The target is a CARDB domain-containing protein from Thermaceae.

Target sequence: MRILHVCTGVMLMATSGLALQSPYHLKVLSWSCQLSPRDAWVRGTVRNIGDRPLQDVRASARVLGRGLRVATNSAPIRARILRPGETASFSVRVPTYFDSKRRCELGFRNPALIQIASLIPDPR

Starting minibinder sequence: QEFPVSFNEIIDAAAWLIRQALAENARRGRPPRLTRAQRRAILRHVREALRQYYEDERRRRRQ

Modelled complex:
């Protein structure tokens, strides 16, 4: 299946620490996590820093609470096709049923759930 | 490894994979149905996603 090859099919060259090509395709420019009693909102912007268009990218968010409580959700970024150098916003609501929220985590996947290597700074 | 997926995300992923395979078949001028190889590849992907989903579920129950 050619589709399954695209997500991580970029050839990684060589040994650890000496790779000739960065595996990262996305760079988050900024993001924040707004915590509330019933949910969290994870919002930000992301840029395609690779050399190929990306279709149907989804932002995935995870909210961590006390006692190893975890809630997750995902939503498409606001671009069906994100071409090299382009930027798109994202907004993910993560419903929760626990009050002891501690932090949020962010990642990106294609619709086949394959993780897209991304540079993600600390949230604002 | 990083972000647990929900069961609904797995269902949506399967639907997307089917659409991509059918679109590819159409580009090649082929019938609007999945080949045996396409079906197997999609099922393999879904099975792996489900395996990860249930591993995460099992992990949560040990808390």
């Amino acid at each position: 299946m050619r589709i399954l090859h695209v997500c991580t099919g970029v050839m990684l060259m060589a040994t650890s620490g000496l790779a000739l090509q960065s595996p990262y395709h996305l760079k988050v420019l900024s993001w924040s996590c707004q915590l509330s009693p019933r949910d969290a909102w994870v919002r930000g912007t992301v840029r395609n820093i690779g050399d190929r268009p990306l279709q149907d990218v989804r932002a995935s968010a995870r909210v961590l609470g006390r006692g190893l409580r975890v809630a997750t959700n995902s939503a498409p970024i606001r671009a069906r096709i994100l071409r090299p150098g382009e930027t798109a916003s994202f907004s993910v609501r993560v419903p929760t049923y626990f009050d002891s929220k501690r932090r949020c985590e962010l990642g990106f996947r294609n619709p086949a759930l394959i993780q897209i290597a991304s540079l993600i700074p600390d949230p604002r | 490894q990083e972000f647990p997926v929900s069961f609904n995300e797995i269902i949506d992923a399967a639907a997307w994979l089917i659409r991509q395979a059918l679109a590819e078949n159409a580009r090649r001028g082929r019938p609007p149905r999945l080949t045996r190889a396409q079906r197997r590849a999609i099922l393999r992907h879904v099975r792996e996603a489900l395996r990860q989903y249930y591993e995460d579920e099992r992990r949560r129950r040990r808390q």

All structures and binding effects described here are computed predictions, not experimental measurements.

## Step 1: alanine 13 to lysine

Each mutation is made in the reference, the best binder so far, which is initially the starting design. Its Ala13, in helix 1, rests against target Ala112 and Leu113. Does lysine here favour binding or disfavour it?

Prediction: It disfavours binding, and alanine stays. The variant cannot be placed reliably on the target, so its contacts are unknown. A long, charged side chain probably suits this nonpolar patch poorly.

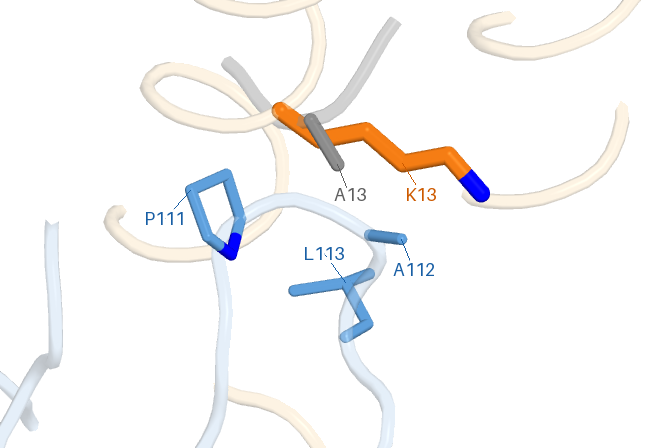
Alanine 13 to lysine, with the old side chain gray, the new one orange, and target Pro111, Ala112 and Leu113 blue. Dashes in these pictures mark polar contacts in a single prediction; the discussion ignores those that don't recur across predictions.

## Step 2: glutamine 20 to phenylalanine

Further along helix 1, binder Gln20 lies against target Ile3. Where does the phenylalanine variant land relative to the reference?

Prediction: Below it, so glutamine is kept. No dependable bound structure emerges. An aromatic ring beside isoleucine is chemically reasonable, and the contacts do not explain the loss.

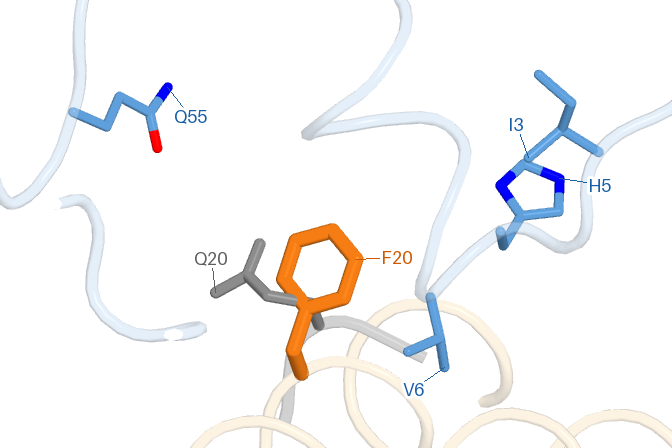
Glutamine 20 to phenylalanine, with target Ile3, His5, Val6 and Gln55.

## Step 3: histidine 45 to phenylalanine

Binder His45, in helix 2, sits against target Ala112 and hydrogen-bonds to its backbone. Is phenylalanine here favourable or unfavourable for binding?

Prediction: Unfavourable, and histidine remains. The variant's placement is uncertain. Phenylalanine offers a ring but lacks histidine's nitrogens, so losing the hydrogen bond is a likely cause.

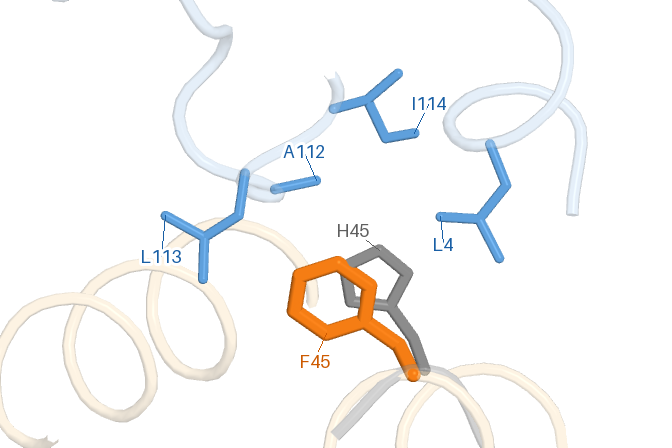
Histidine 45 to phenylalanine, overlaid on the reference pose, with target Leu4, Ala112, Leu113 and Ile114.

## Step 4: alanine 49 to valine

Binder Ala49, in helix 2, only grazes target Leu113. Does the valine variant gain or lose affinity?

Prediction: Neither; modelled affinity is about the same, and the reference keeps alanine. Valine also just brushes Leu113, so its extra methyl groups seem to fit without adding useful packing.

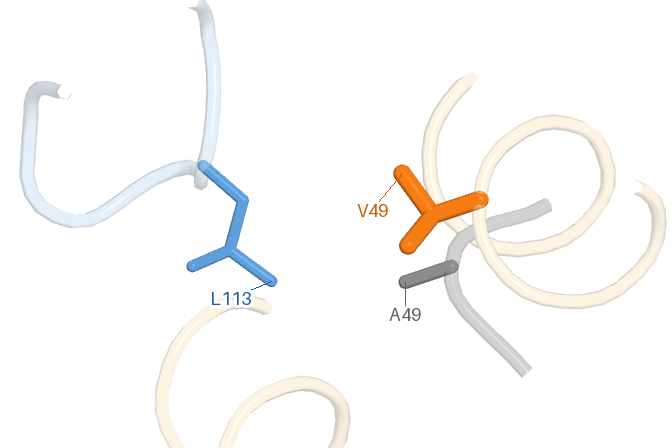
Alanine 49 to valine, with target Leu113.

## Step 5: alanine 49 to methionine

Methionine puts a long, flexible side chain where binder Ala49 skims target Leu113. Is this variant worth synthesizing for tighter binding?

Prediction: No, it probably binds worse, and it is set aside. Its bound arrangement is unresolved. Methionine may need more room than this position offers.

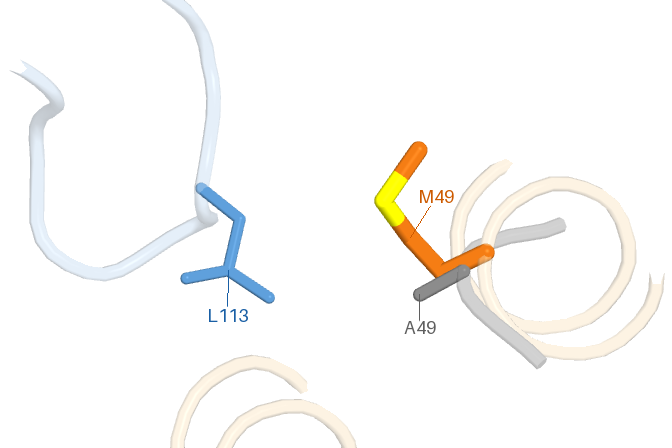
Alanine 49 to methionine, with target Leu113.

## Step 6: glutamate 2 to aspartate

Glu2, in the binder's N-terminal loop, lightly touches target Arg62 and Gln115. Does shortening it to aspartate strengthen binding?

Prediction: No, binding is expected to weaken, so glutamate stays. The variant has no clear position on the target. Since the charge is unchanged, reach or loop shape may matter, but such faint contacts do not settle the cause.

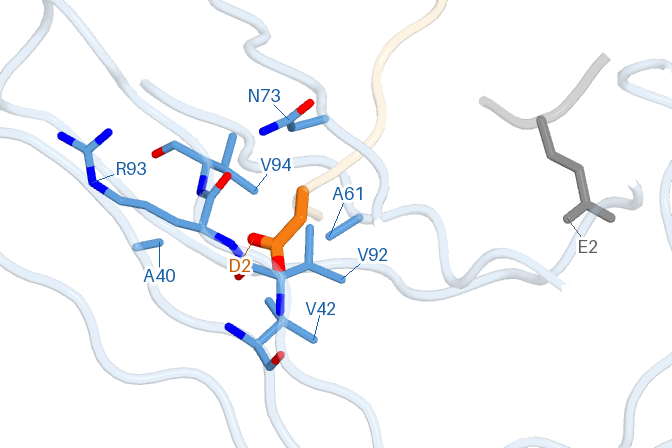
Glutamate 2 to aspartate, overlaid on the reference pose, with target residues including Ala61, Asn73 and Arg93.

## Step 7: isoleucine 42 to valine

Binder Ile42, in helix 2, makes no consistent contact with the target. Does trimming it to valine favour binding or disfavour it?

Prediction: It disfavours binding, and isoleucine is retained. The modelled complex is unreliable, and interface contacts offer no explanation. Isoleucine may help support the binder's own fold.

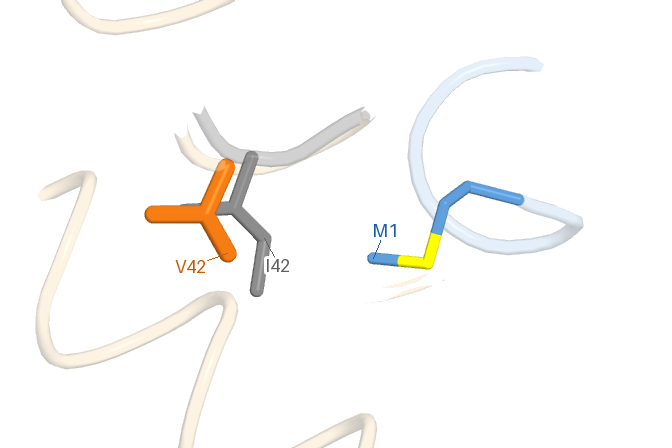
Isoleucine 42 to valine, overlaid on the reference pose, with target Met1.

## Step 8: glutamate 24 to phenylalanine

Binder Glu24, in helix 1, forms a salt bridge with target Arg2. Where does the phenylalanine variant stand against the reference?

Prediction: Below it, leaving the reference unchanged. How this variant sits is unclear. A neutral ring cannot form the salt bridge, which may account for the drop.

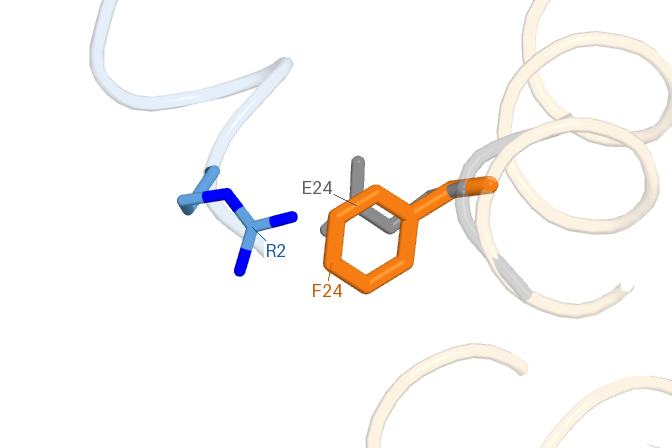
Glutamate 24 to phenylalanine, overlaid on the reference pose, with target Arg2.

## Step 9: glutamate 9 to tryptophan

Binder Glu9, in helix 1, hydrogen-bonds to Ser74 on a target strand. Is tryptophan here favourable or unfavourable for binding?

Prediction: Unfavourable, so glutamate is kept. No trustworthy complex is obtained. The bulky indole probably cannot replace a carboxylate as the partner of the serine hydroxyl.

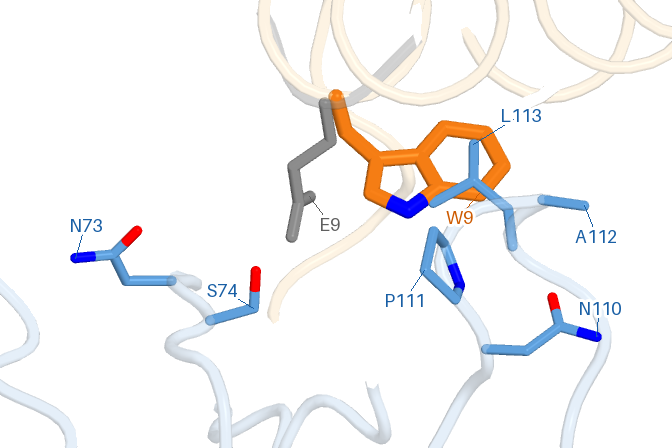
Glutamate 9 to tryptophan, overlaid on the reference pose, with target residues including Asn73, Ser74 and Leu113.

## Step 10: glutamate 9 to arginine

Arginine reverses the charge of binder Glu9, the hydrogen-bond partner of target Ser74. Does this variant gain or lose affinity?

Prediction: It loses computed affinity and is dropped. Its contacts cannot be assigned with confidence. Arginine's side chain donates hydrogen bonds whereas glutamate's accepts them, which suggests that being long and polar is not enough here.

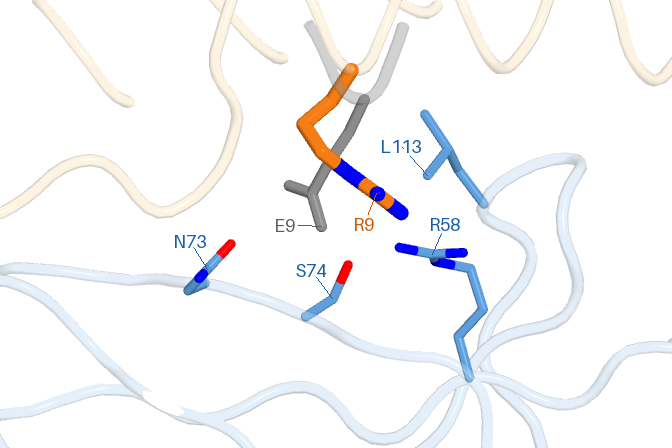
Glutamate 9 to arginine, overlaid on the reference pose, with target Arg58, Asn73, Ser74 and Leu113.

## Step 11: alanine 49 to serine

Serine adds a hydroxyl to binder Ala49, at the fringe of target Leu113. Is this variant worth making if the goal is tighter binding?

Prediction: No, it probably binds more weakly, and alanine stays. Its binding geometry is uncertain. Serine is more polar than alanine and less suited to a helix, and either property could be responsible.

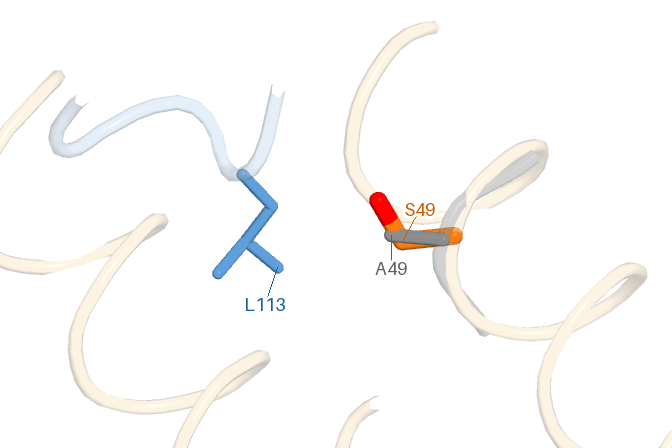
Alanine 49 to serine, with target Leu113.

## Step 12: glutamate 9 to valine

Valine places a short, branched side chain where binder Glu9 reaches target Ser74. Does this mutation strengthen binding?

Prediction: No, modelled binding weakens, and glutamate remains. The variant finds no convincing placement. Tryptophan, arginine and valine differ widely but all lack the carboxylate, pointing to that group as the useful feature.

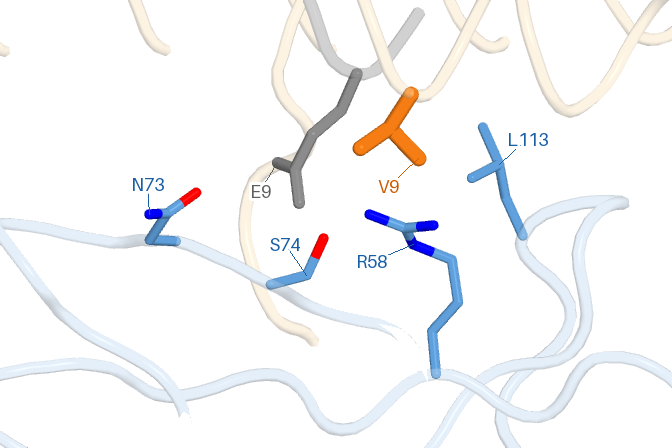
Glutamate 9 to valine, with target Arg58, Asn73, Ser74 and Leu113.

## Step 13: glutamine 63 to glutamate

Gln63, at the binder's C terminus, leans on Leu68 in a target loop. Does glutamate here favour binding or disfavour it?

Prediction: It disfavours binding, so glutamine is retained. The bound structure is in doubt. The side chains are similar in shape, so the cost may come from adding charge beside a nonpolar leucine.

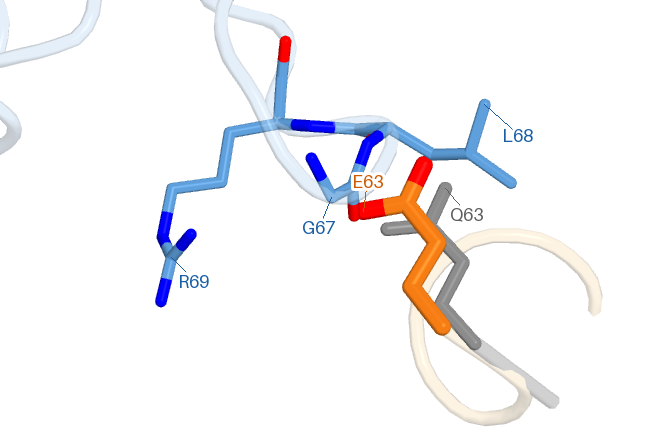
Glutamine 63 to glutamate, overlaid on the reference pose, with target Gly67, Leu68 and Arg69.

## Step 14: valine 5 to alanine

Val5, in the binder's N-terminal loop, nestles against target Arg109 and Leu113. Where does the alanine variant land relative to the reference?

Prediction: Far above it, and it becomes the new reference. Ala5 still meets Leu113 but no longer presses on Arg109. Elsewhere, binder Phe3 gains contact with target Ala61, binder Ser6 meets target Thr72, and binder Asp56 forms a salt bridge with target Arg62. Binder Phe3, Pro4 and Ala13 lose their packing against target Gly107, Arg62 and Ala112, respectively.

The smaller side chain probably lets the binder settle differently against the target's strands. A residue can touch less of the target while the interface as a whole improves.

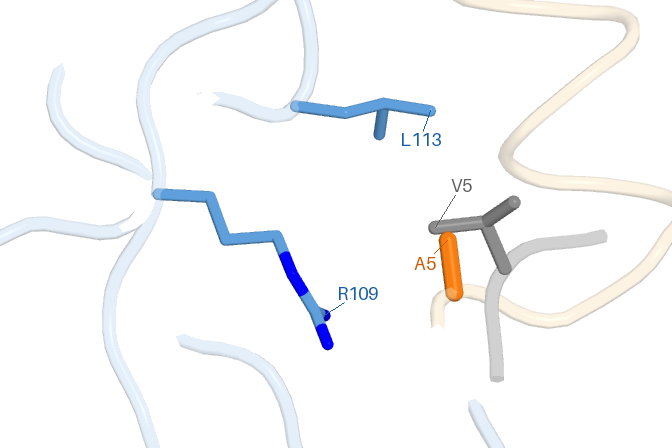
Valine 5 to alanine, with target Arg109 and Leu113.

## Step 15: alanine 49 to tyrosine

With Ala5 in place, binder Ala49 still has only glancing contact with target Leu113. Is tyrosine here favourable or unfavourable for binding?

Prediction: Strongly unfavourable, and alanine is kept. The variant cannot be positioned with confidence. Together with the methionine result, this suggests room for valine but little more.

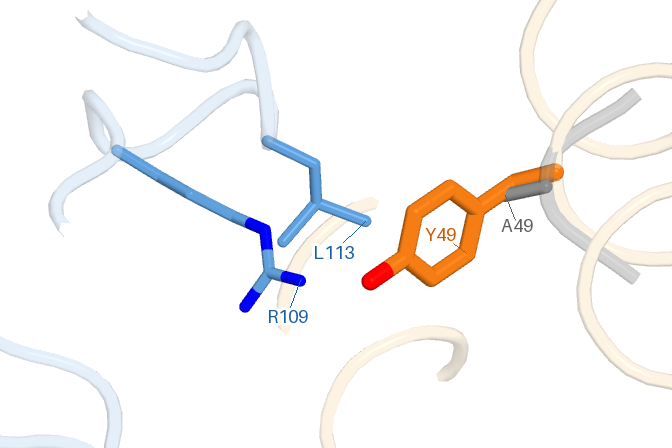
Alanine 49 to tyrosine, overlaid on the reference pose, with target Arg109 and Leu113.

## Step 16: proline 4 to leucine

Pro4, in the binder's N-terminal loop, now only brushes target Arg62 and Arg109. Does the leucine variant gain or lose affinity?

Prediction: It loses a great deal of computed affinity, so proline stays. No reliable arrangement emerges. Proline's ring restricts the backbone and may hold the loop in shape, a role that needs little side-chain contact.

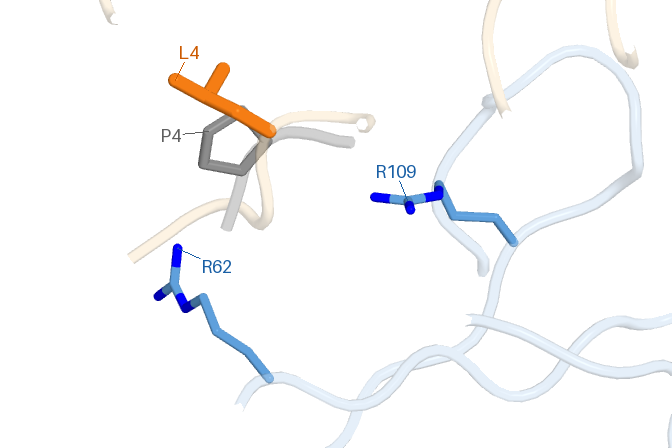
Proline 4 to leucine, with target Arg62 and Arg109.

## Step 17: tryptophan 16 to tyrosine

Binder Trp16, in helix 1, lies against Pro111 and Ala112 in a target loop. Is the tyrosine variant worth synthesizing for tighter binding?

Prediction: Yes, it is expected to bind better, and it becomes the reference, carrying Ala5 with it. Tyr16 keeps the same partners, and binder Ala13 regains contact with target Ala112. Aromatic faces pack well against proline, and the smaller ring may preserve that pairing while letting the helix sit closer.

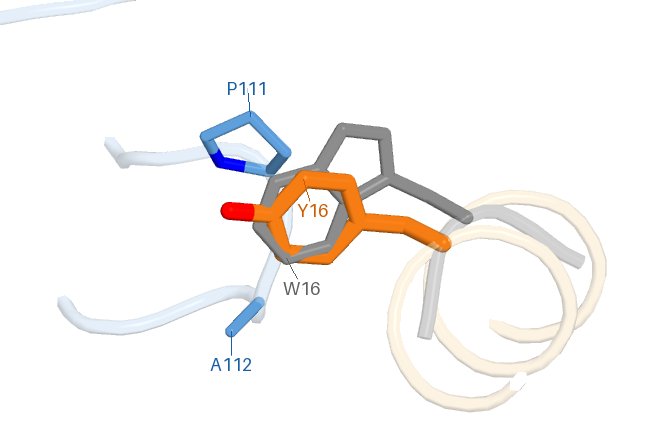
Tryptophan 16 to tyrosine, with target Pro111 and Ala112.

## Step 18: proline 4 to arginine

In the current reference, the backbone of binder Pro4 hydrogen-bonds to target Arg109. Does arginine at position 4 strengthen binding?

Prediction: No, modelled binding becomes much weaker, and proline is retained. The new contacts are uncertain. As with leucine, lost loop rigidity is a plausible cause, perhaps compounded here by repulsion from target Arg62 and Arg109.

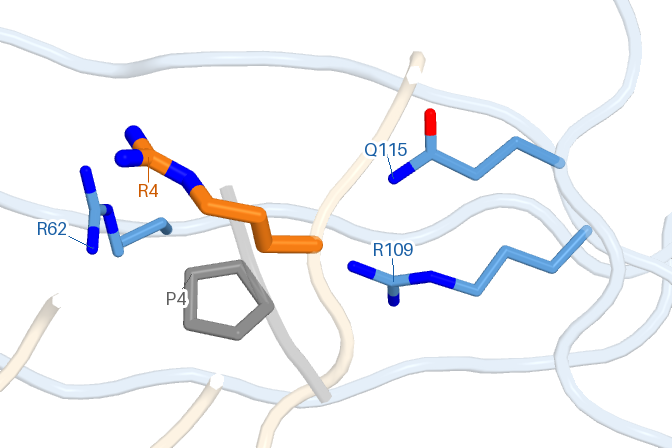
Proline 4 to arginine, overlaid on the reference pose, with target Arg62, Arg109 and Gln115.

## Step 19: alanine 5 to phenylalanine

Binder Ala5 sits against target Leu113. Does phenylalanine here favour binding or disfavour it?

Prediction: It strongly disfavours binding, so alanine stays. Phe5 touches target Arg109 and Leu113, as valine did, and binder Pro4 again rests on target Arg62. However, Pro4 loses its backbone hydrogen bond to Arg109, binder Ser6 leaves target Thr72, and binder Asp56 loses its salt bridge to Arg62. This reverses several changes from step 14, suggesting that bulk at position 5 props the binder out of its better fit.

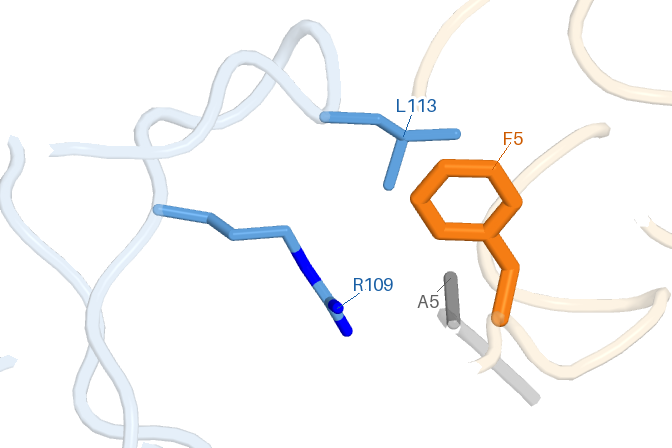
Alanine 5 to phenylalanine, with target Arg109 and Leu113.

## What this target wants from a binder

The best design combines valine 5 to alanine with tryptophan 16 to tyrosine. It is predicted to bind far better than the starting design, and its interface is modelled with confidence.

Final sequence: QEFPASFNEIIDAAAYLIRQALAENARRGRPPRLTRAQRRAILRHVREALRQYYEDERRRRRQ

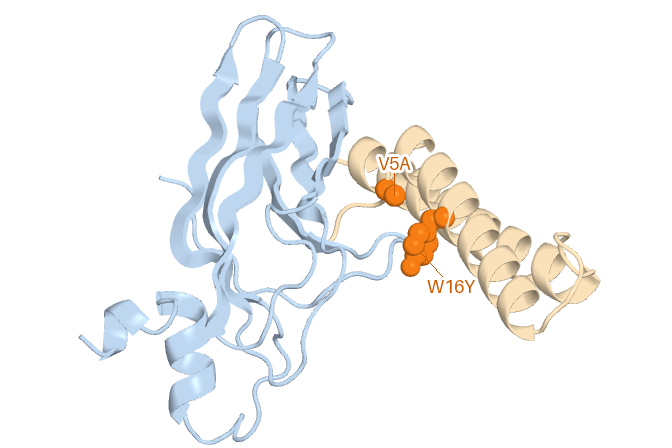
The whole final complex, with the target pale blue, the binder pale orange, and the mutated side chains Ala5 and Tyr16 as orange spheres.

The predictions favour an N-terminal binder loop that fits closely against the target's strands. Binder Phe3, never mutated here, contacts target Ser60, Ala61, Arg62, Glu105 and Leu106, and the backbones of Phe3 and Pro4 hydrogen-bond to target Arg109. Among the residues tried, this loop does best with glutamate at 2, rigid proline at 4 and small alanine at 5.

Around target Pro111, Ala112 and Leu113, the predictions favour compact packing from binder Ala13 and Tyr16, a hydrogen-bonding histidine at 45, and a small nonpolar residue at 49. Acidic side chains complement the target's arginines: in the final model, binder Glu9 pairs with target Arg109 as well as Ser74, and binder Asp56 with target Arg62.

The predictions argue against bulk at binder position 5, lysine at 13, large or polar residues at 49, and giving up Pro4 or the carboxylate of Glu9. They also favour keeping binder Gln20, Glu24, Ile42 and Gln63, although these lie outside the main final contacts and each is tested with only one replacement.